The target is the DUF1292 domain-containing protein from Clostridiaceae. Everything reported here about structure or binding was computed by a structure prediction model, and none of it was measured in an assay.

Target sequence: MKDKIYSFRNENGDLLSYIVKEQLSVNSNDYIIMTPEKNKSKIEVYKYNYDEDNEALELVDDEKTIKMLKTISKVM

Starting sequence, a nanobody numbered sequentially from its first residue: QVQLQESGGGLVQAGGSLRLSCAASGNIVSIDVMGWYRQAPGKEREFVAAIDPDGMTAYADSVKGRFTISRDNAKNTVYLQMNSLKPEDTAVYYCASLNLGYWGQGTQVTVSS

The two are predicted to dock like this:
Amino acid sequence: MKDKIYSFRNENGDLLSYIVKEQLSVNSNDYIIMTPEKNKSKIEVYKYNYDEDNEALELVDDEKTIKMLKTISKVM
Amino acid sequence: QVQLQESGGGLVQAGGSLRLSCAASGNIVSIDVMGWYRQAPGKEREFVAAIDPDGMTAYADSVKGRFTISRDNAKNTVYLQMNSLKPEDTAVYYCASLNLGYWGQGTQVTVSS
Repeated sequence: MKDKIYSFRNENGDLLSYIVKEQLSVNSNDYIIMTPEKNKSKIEVYKYNYDEDNEALELVDDEKTIKMLKTISKVM
Repeated sequence: QVQLQESGGGLVQAGGSLRLSCAASGNIVSIDVMGWYRQAPGKEREFVAAIDPDGMTAYADSVKGRFTISRDNAKNTVYLQMNSLKPEDTAVYYCASLNLGYWGQGTQVTVSS
């Protein structure tokens, strides 16, 4: 089985790899639901940020959006 | 027990539009996250769209910009407006009450080229 993997390095140079579970938009904002490859029980939700022509991921801390995304993902 | 009944499916040409309805037998549309999922033959069921009690909406990337979920709380009904339909949208579409766990029986949507 081929999972979609998102990888990046933190400020210490450590390679962090995530398994992409879902890509979707909420109220016109794009989100990605991922699990760390090393801890598959942890679900992390990130928001795409396209400001200033840069693509970046922000950890989502809005409880309402997180709840909805997890509800959608759990039914899958 | 609440029953969900989908309607509005059918055969439509590519580029066409179709509107699905999901009528609930109880007062659940205003209190739960309501969603549309779809399943094509030989494929796993996939998320399409959802709307929460406050009106916040979510869409799968594959339908974003083409599909619109909406609801009428007074009628206990959820809708899915499907525009710019593609053959890849062909599937059985299911309405669901996501936290309460109710599912409809599904309505067939077939998009011909």

The first trial combined two substitutions, T57→K/L98→R. In the starting sequence, T57 in CDR2 held onto target N27 entirely through its backbone, including a backbone-to-backbone hydrogen bond. L98 in CDR3 made nonpolar contact with target T71, I72 and V75. The pair came out ahead in the prediction and became the parent sequence. K57 kept the same backbone bonds to N27, and its longer side chain added no contact of its own. R98 gave up I72 and V75 but stayed against T71 and hydrogen-bonded to that residue's backbone. Elsewhere, binder D52 lost its salt bridge with target K64, and binder D61 no longer sat close to the like-charged target D30. The new polar contact at 98 may have outweighed the lost nonpolar ones, though the two substitutions were not separated here.

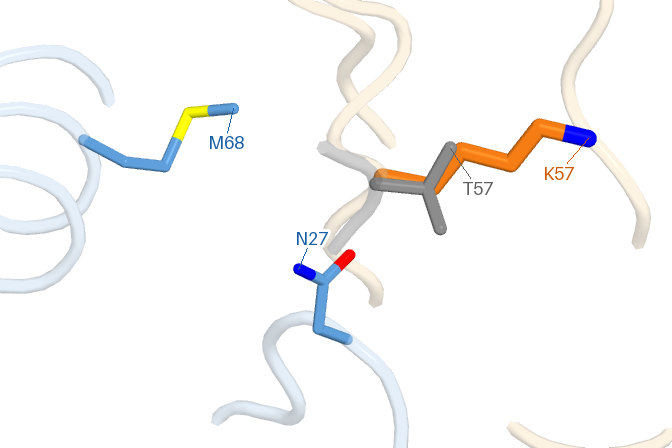
Close-up of T57→K with target residues N27 and M68; the old side chain is gray, the new one orange and the target blue. Only one of the repeated predictions is pictured each time, with dashes for its possible hydrogen bonds; the description keeps to bonds found in a majority of the models.

The second trial tested V33→I/R98→K on that parent. V33, in CDR1, rested against target T71, and R98 made the contacts just described. The calculation put this variant about level with the parent sequence, which was kept. I33 reached further, touching target K67 and M68 as well as T71, and K98 hydrogen-bonded to the backbones of both T71 and S73. Against these gains, binder Y37 lost its hydrogen bond to the backbone of I72, and D52 and D54 each lost a contact. Gains and losses may simply have cancelled, and lysine, like arginine, carries a positive charge that suits a polar contact at 98.

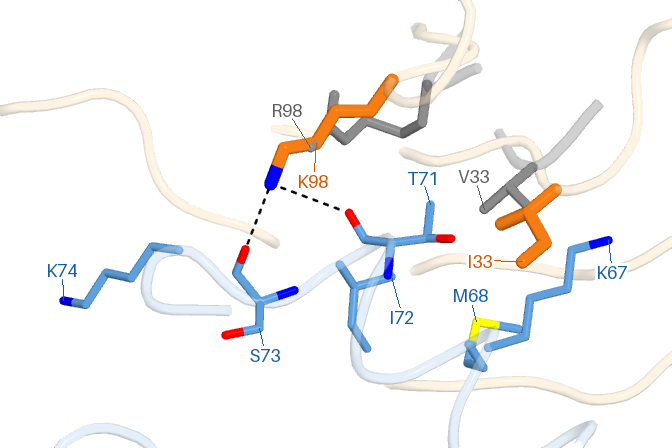
Close-up of V33→I and R98→K with target residues K67, M68, T71, I72, S73 and K74.

Next came D54→G/K57→I. D54, in CDR2, formed a salt bridge with target K64, while K57 held N27 through its backbone. No clear change in binding was predicted, and the parent sequence stayed as it was. G54 made no steady contact with the target, so the salt bridge was gone, yet I57 kept both of its backbone bonds to N27. One reading is that the salt bridge contributed little, but an effect of one substitution could have hidden that of the other.

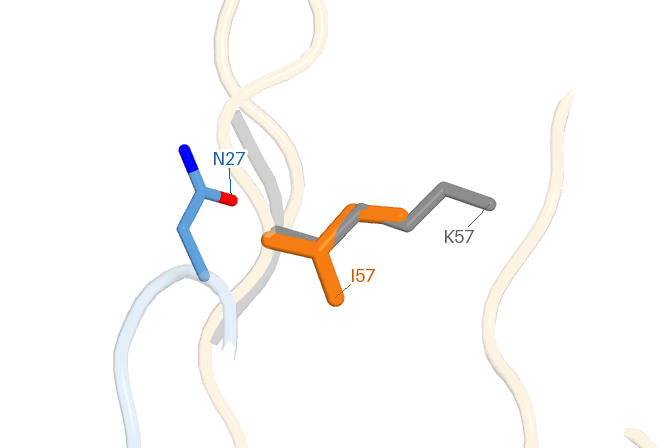
Close-up of K57→I with target residue N27.

The fourth trial joined M56→N/Y59→R, both in CDR2. M56 lay across target V26, N27, K64 and M68. Y59 paired with S25 through a backbone-to-backbone hydrogen bond, and its side chain had no recorded contact. The double substitution was predicted to bind better and replaced the parent sequence. N56 touched only N27, but now hydrogen-bonded to it. R59 kept the backbone pairing with S25 and added hydrogen bonds to S25 and to the backbone of N27. Binder A50 also regained contact with target I72, while binder D54 and K64 each lost a contact. Added hydrogen bonding along this polar stretch is the likely source of the gain, but the trial does not say how much belongs to each position.

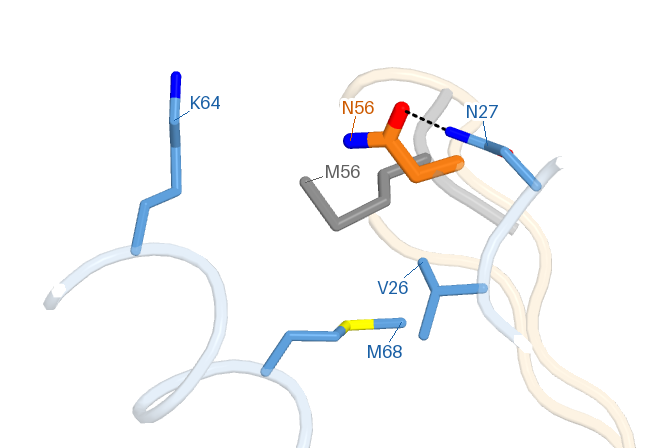
Close-up of M56→N with target residues V26, N27, K64 and M68.

A single substitution, N56→I, then tested position 56 alone. N56 had been touching N27 and hydrogen-bonding to it. Isoleucine was disfavored by the calculation, by a plain margin, and N56 was retained. I56 moved its contact to target K64 and lost N27 altogether, although binder K64 regained a contact with S25. A nonpolar side chain cannot hydrogen-bond to N27, which probably explains the drop. With R59 in place, then, asparagine at 56 appeared to do useful work.

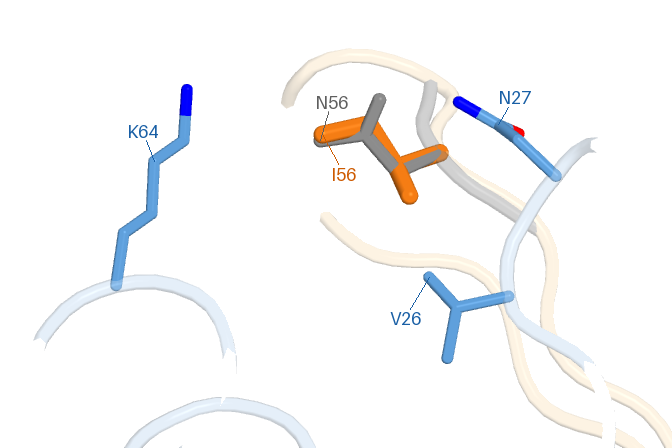
Close-up of N56→I with target residues V26, N27 and K64.

In trial six the substitutions were A50→L/R59→N. A50, in CDR2, sat against target I72, and R59 supplied the hydrogen bonds to S25 and N27. Predicted binding diminished sharply, and the parent sequence was unchanged. The model did not settle on a reliable placement for the variant, so there are no new contacts to interpret. Leucine may have been too bulky beside I72, but the shorter, uncharged asparagine at 59 could equally have been at fault.

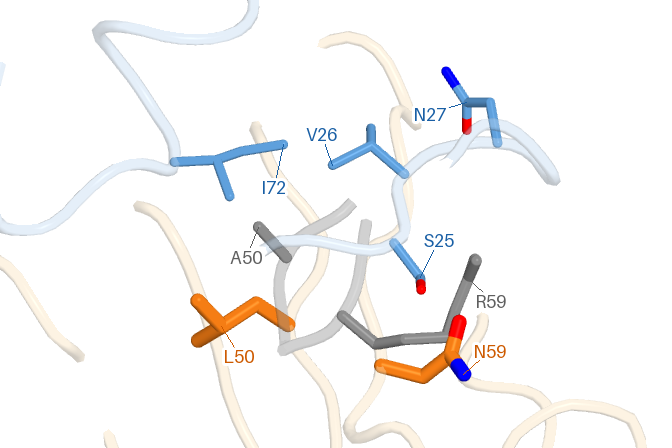
Close-up of R59→N and A50→L with target residues S25, V26, N27 and I72.

Position 50 was changed again in trial seven, as A50→R/R98→Y. The parent's A50 touched I72, and its R98 touched T71 and hydrogen-bonded to the backbone there. This variant came out far behind in the prediction and was not carried forward. Once more the modelled placement was too uncertain to read contacts from. A large, charged side chain is an unlikely fit where a small alanine had met a nonpolar isoleucine, though the loss of R98 may have contributed.

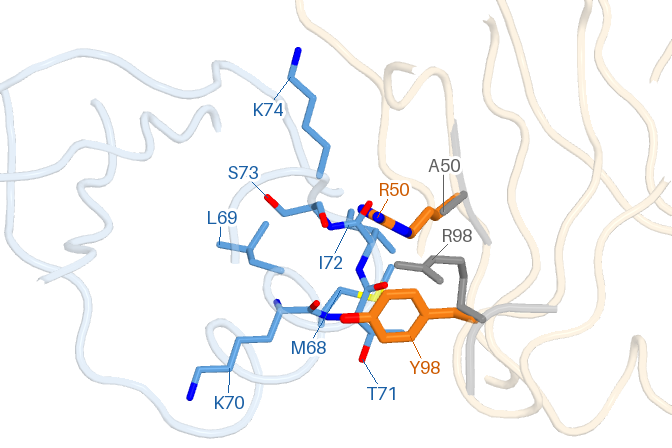
Close-up of R98→Y and A50→R, with the variant laid onto the earlier design's pose, and target residues M68, L69, K70, T71, I72, S73 and K74.

Trial eight made the substitutions K57→T/R59→Y, returning both positions to their starting residues while N56 and R98 stayed. K57 held N27 by its backbone; R59 paired with S25 and hydrogen-bonded to S25 and N27. The calculation strongly disfavored the change, and the parent sequence stood. The binder shifted on the target: T57 kept only part of its backbone bonding to N27, and Y59 had no steady contact at all. Binder F47 lost L24, A50 lost I72, and Y37 exchanged the backbone of I72 for that of T71. Losing the arginine's hydrogen bonds may have loosened this edge. The contacts do not explain, however, why a tyrosine that had paired with S25 in the starting sequence no longer did so.

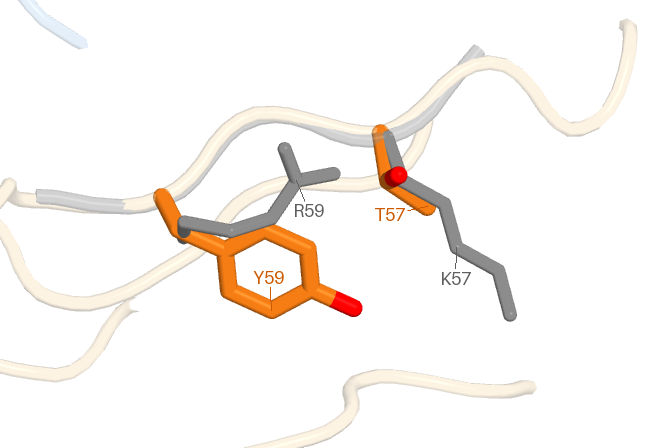
Close-up of R59→Y and K57→T, with the old binder laid onto the new pose and no target residue close enough to be drawn.

The ninth trial was a single substitution, D52→Y. D52, in CDR2, had kept only a contact with target M68 after its earlier salt bridge disappeared. Tyrosine was predicted to boost binding, a plain improvement, and Y52 entered the parent sequence. It touched both M68 and I72 and hydrogen-bonded to the backbone of M68, while binder Y37 gained a contact with target K74. Tyrosine probably suits this spot because its aromatic ring can cover nonpolar side chains while its hydroxyl takes part in hydrogen bonding. Aspartate is small and charged, and offers no such surface.

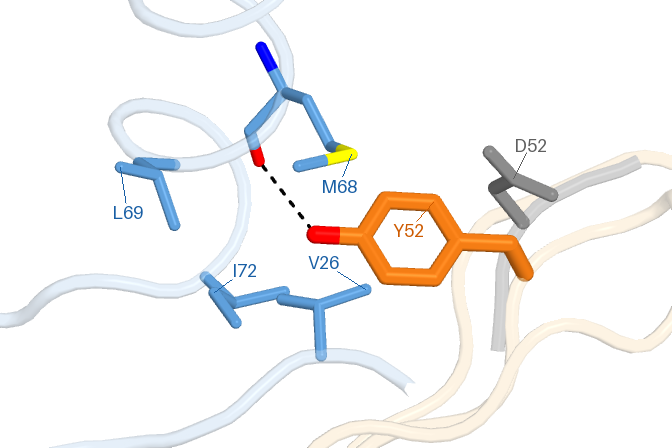
Close-up of D52→Y with target residues V26, M68, L69 and I72.

Y52→F/K57→Y followed. Y52 had the contacts just gained, and K57 its usual backbone bonds to N27. The variant was predicted to bind worse, and the parent sequence was kept. F52 still lay against M68 and I72 but could not make the hydrogen bond to the M68 backbone. Y57 preserved the backbone bonds to N27, yet neighboring R59 lost its hydrogen bonds to S25 and to the backbone of N27. Fewer hydrogen bonds overall would fit the result, but the share due to each substitution is unknown.

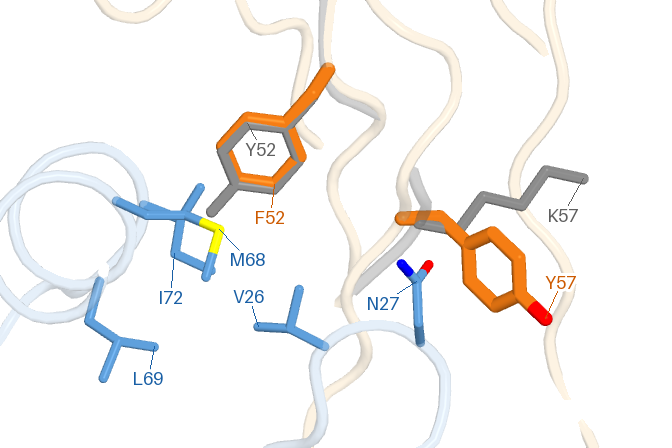
Close-up of Y52→F and K57→Y with target residues V26, N27, M68, L69 and I72.

Trial eleven returned to position 52 alone, with Y52→R replacing the tyrosine that met M68 and I72. Binding was predicted to be far worse, so Y52 remained. No dependable placement emerged, and the new contacts are therefore unknown. Arginine lacks the aromatic ring and brings a charge to a largely nonpolar spot, which may be why it fared so badly.

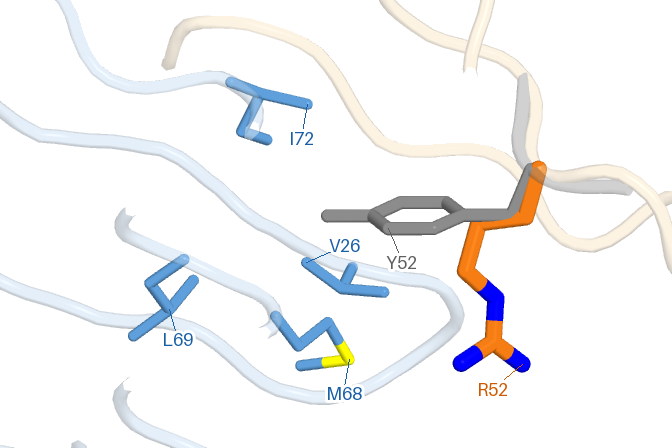
Close-up of Y52→R, with the variant laid onto the earlier design's pose, and target residues V26, M68, L69 and I72.

The twelfth trial placed two arginines side by side, N56→R/K57→R. N56 hydrogen-bonded to N27, and K57 held the same target residue through its backbone. The result fell well behind the parent sequence in the prediction, and the parent was retained. The binder was now modelled on a different part of the target. There, R56 lay against F8, hydrogen-bonded to Y18 and Y46, and formed a salt bridge with E44, while R57 came only marginally near E58 and L59. The added positive charge may have favored this more acidic surface over the original site.

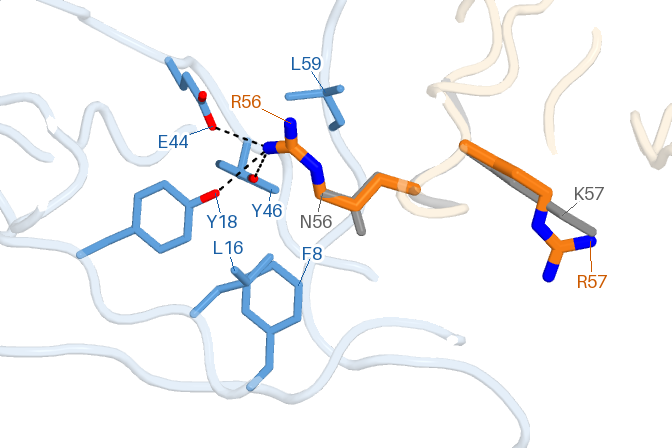
Close-up of N56→R and K57→R, with the old binder laid onto the new pose, and target residues F8, L16, Y18, E44, Y46 and L59.

K57→T was then tried by itself, where K57 touched N27 only through its backbone. The calculation saw essentially no difference, and K57 was kept. T57 preserved both backbone bonds to N27, and R59 gained a hydrogen bond to the backbone of S25. The side chain at 57 thus seems to matter little when the backbone stays in place. It also hints that L98→R did more than T57→K in the first trial, although the surrounding sequence had changed since then.

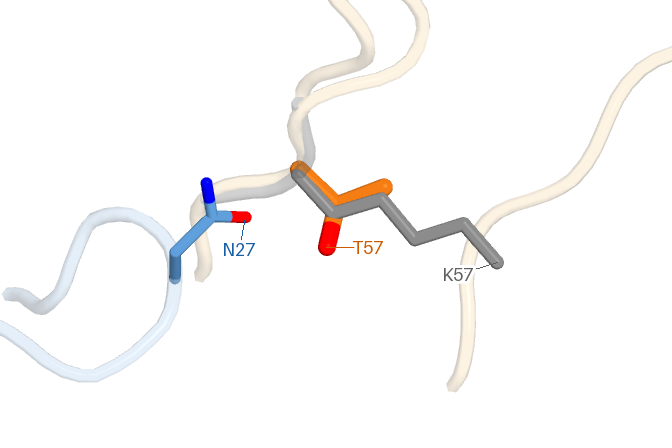
Close-up of K57→T with target residue N27.

Trial fourteen paired A50→I/K57→E. A50 touched I72, and K57 made its backbone bonds to N27. Binding was predicted to diminish greatly, and the parent sequence was unaltered. The model gave no trustworthy placement. Isoleucine, like the leucine and arginine tried earlier at 50, is much larger than alanine and may have crowded I72, but the switch to a negative charge at 57 cannot be excluded as a cause.

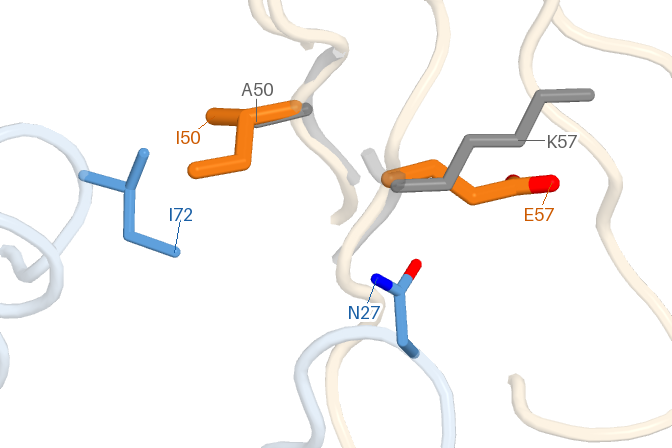
Close-up of A50→I and K57→E, with the variant laid onto the earlier design's pose, and target residues N27 and I72.

K57→S/R59→T was the next pair, removing the lysine whose backbone held N27 and the arginine that hydrogen-bonded to S25 and N27. It was predicted to bind far worse than the parent sequence, which was kept. Again, the placement was too uncertain to show any contacts. Since threonine at 57 had made no difference alone, suspicion falls more on position 59, where threonine is too short to replace arginine's reach. Serine at 57 was never tested separately.

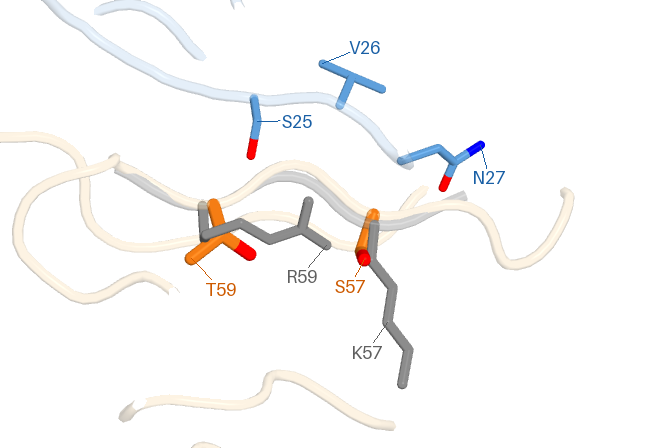
Close-up of R59→T and K57→S, with the variant laid onto the earlier design's pose, and target residues S25, V26 and N27.

The sixteenth trial made the substitutions Y52→H/N99→F. Y52 met M68 and I72, whereas N99 in CDR3 had only a marginal contact with target T71. The variant was heavily disfavored by the calculation, and the parent sequence stood. No reliable pose was obtained. Histidine has a smaller, more polar ring than tyrosine and may have covered the nonpolar patch less well, but the bulky phenylalanine at 99 could also have been responsible.

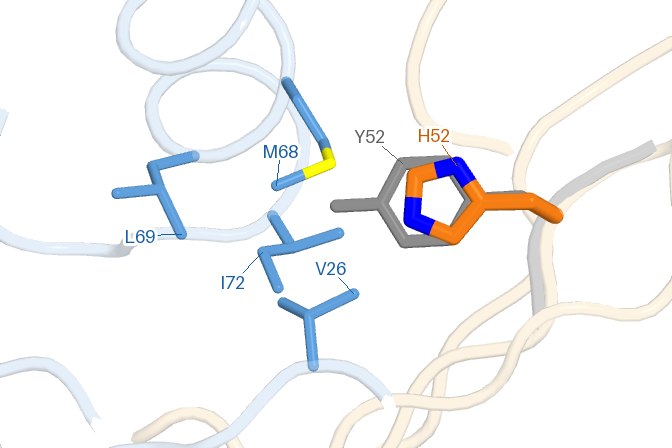
Close-up of Y52→H, with the variant laid onto the earlier design's pose, and target residues V26, M68, L69 and I72.

The best sequence overall was the one reached in trial nine, which carries D52→Y, M56→N, T57→K, Y59→R and L98→R. It was predicted to bind far better than the starting sequence, with a confidently modelled interface.

Best sequence: QVQLQESGGGLVQAGGSLRLSCAASGNIVSIDVMGWYRQAPGKEREFVAAIYPDGNKARADSVKGRFTISRDNAKNTVYLQMNSLKPEDTAVYYCASRNLGYWGQGTQVTVSS

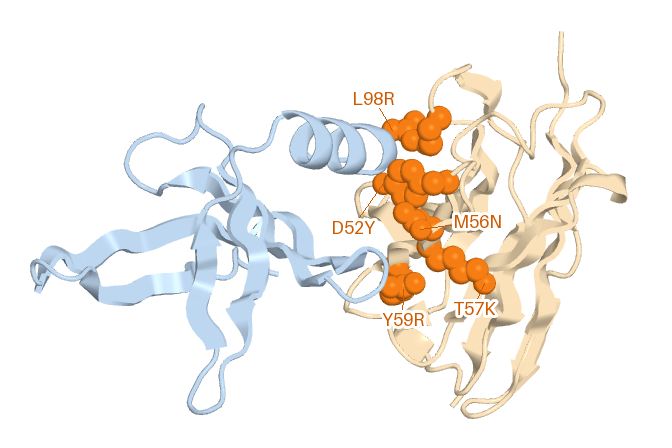
The whole final complex, with the target in pale blue, the binder in pale orange and the side chains that differ from the start shown as orange spheres.

For this target, the predictions favor a CDR2 that pairs with the strand around S25 and N27 while reaching across to M68 and I72. Position 52 carries much of that reach and favors tyrosine, which combines an aromatic surface with hydrogen bonding. Aspartate was weaker there and arginine far worse, while phenylalanine and histidine failed only alongside other changes. Position 56 favors a small polar side chain that can hydrogen-bond to N27; isoleucine was worse, and arginine, paired with a second arginine, went with a move to another site. Position 59 appears to want a long, positively charged arginine. Asparagine, tyrosine and threonine all did badly in its place, though always in pairs.

Position 57 works through its backbone, so lysine and threonine were interchangeable, but glutamate, serine, arginine and tyrosine appeared only in pairs that did worse. Position 50 seems to need something as small as alanine beside I72, since every larger residue tried there came in a failed pair. At 98, a positively charged side chain that can reach the backbone of T71 is favored, with arginine and lysine about equal. Position 33 tolerated valine or isoleucine, and the salt bridge from D54 seemed dispensable, both judged from paired changes.

Framework residues Y37, F47, D61 and K64 also touch the target in the best model, but they were never varied, so their importance remains open. What the predictions advise against is bulk at 50, charge at 52, a nonpolar side chain at 56, and giving up the arginine at 59.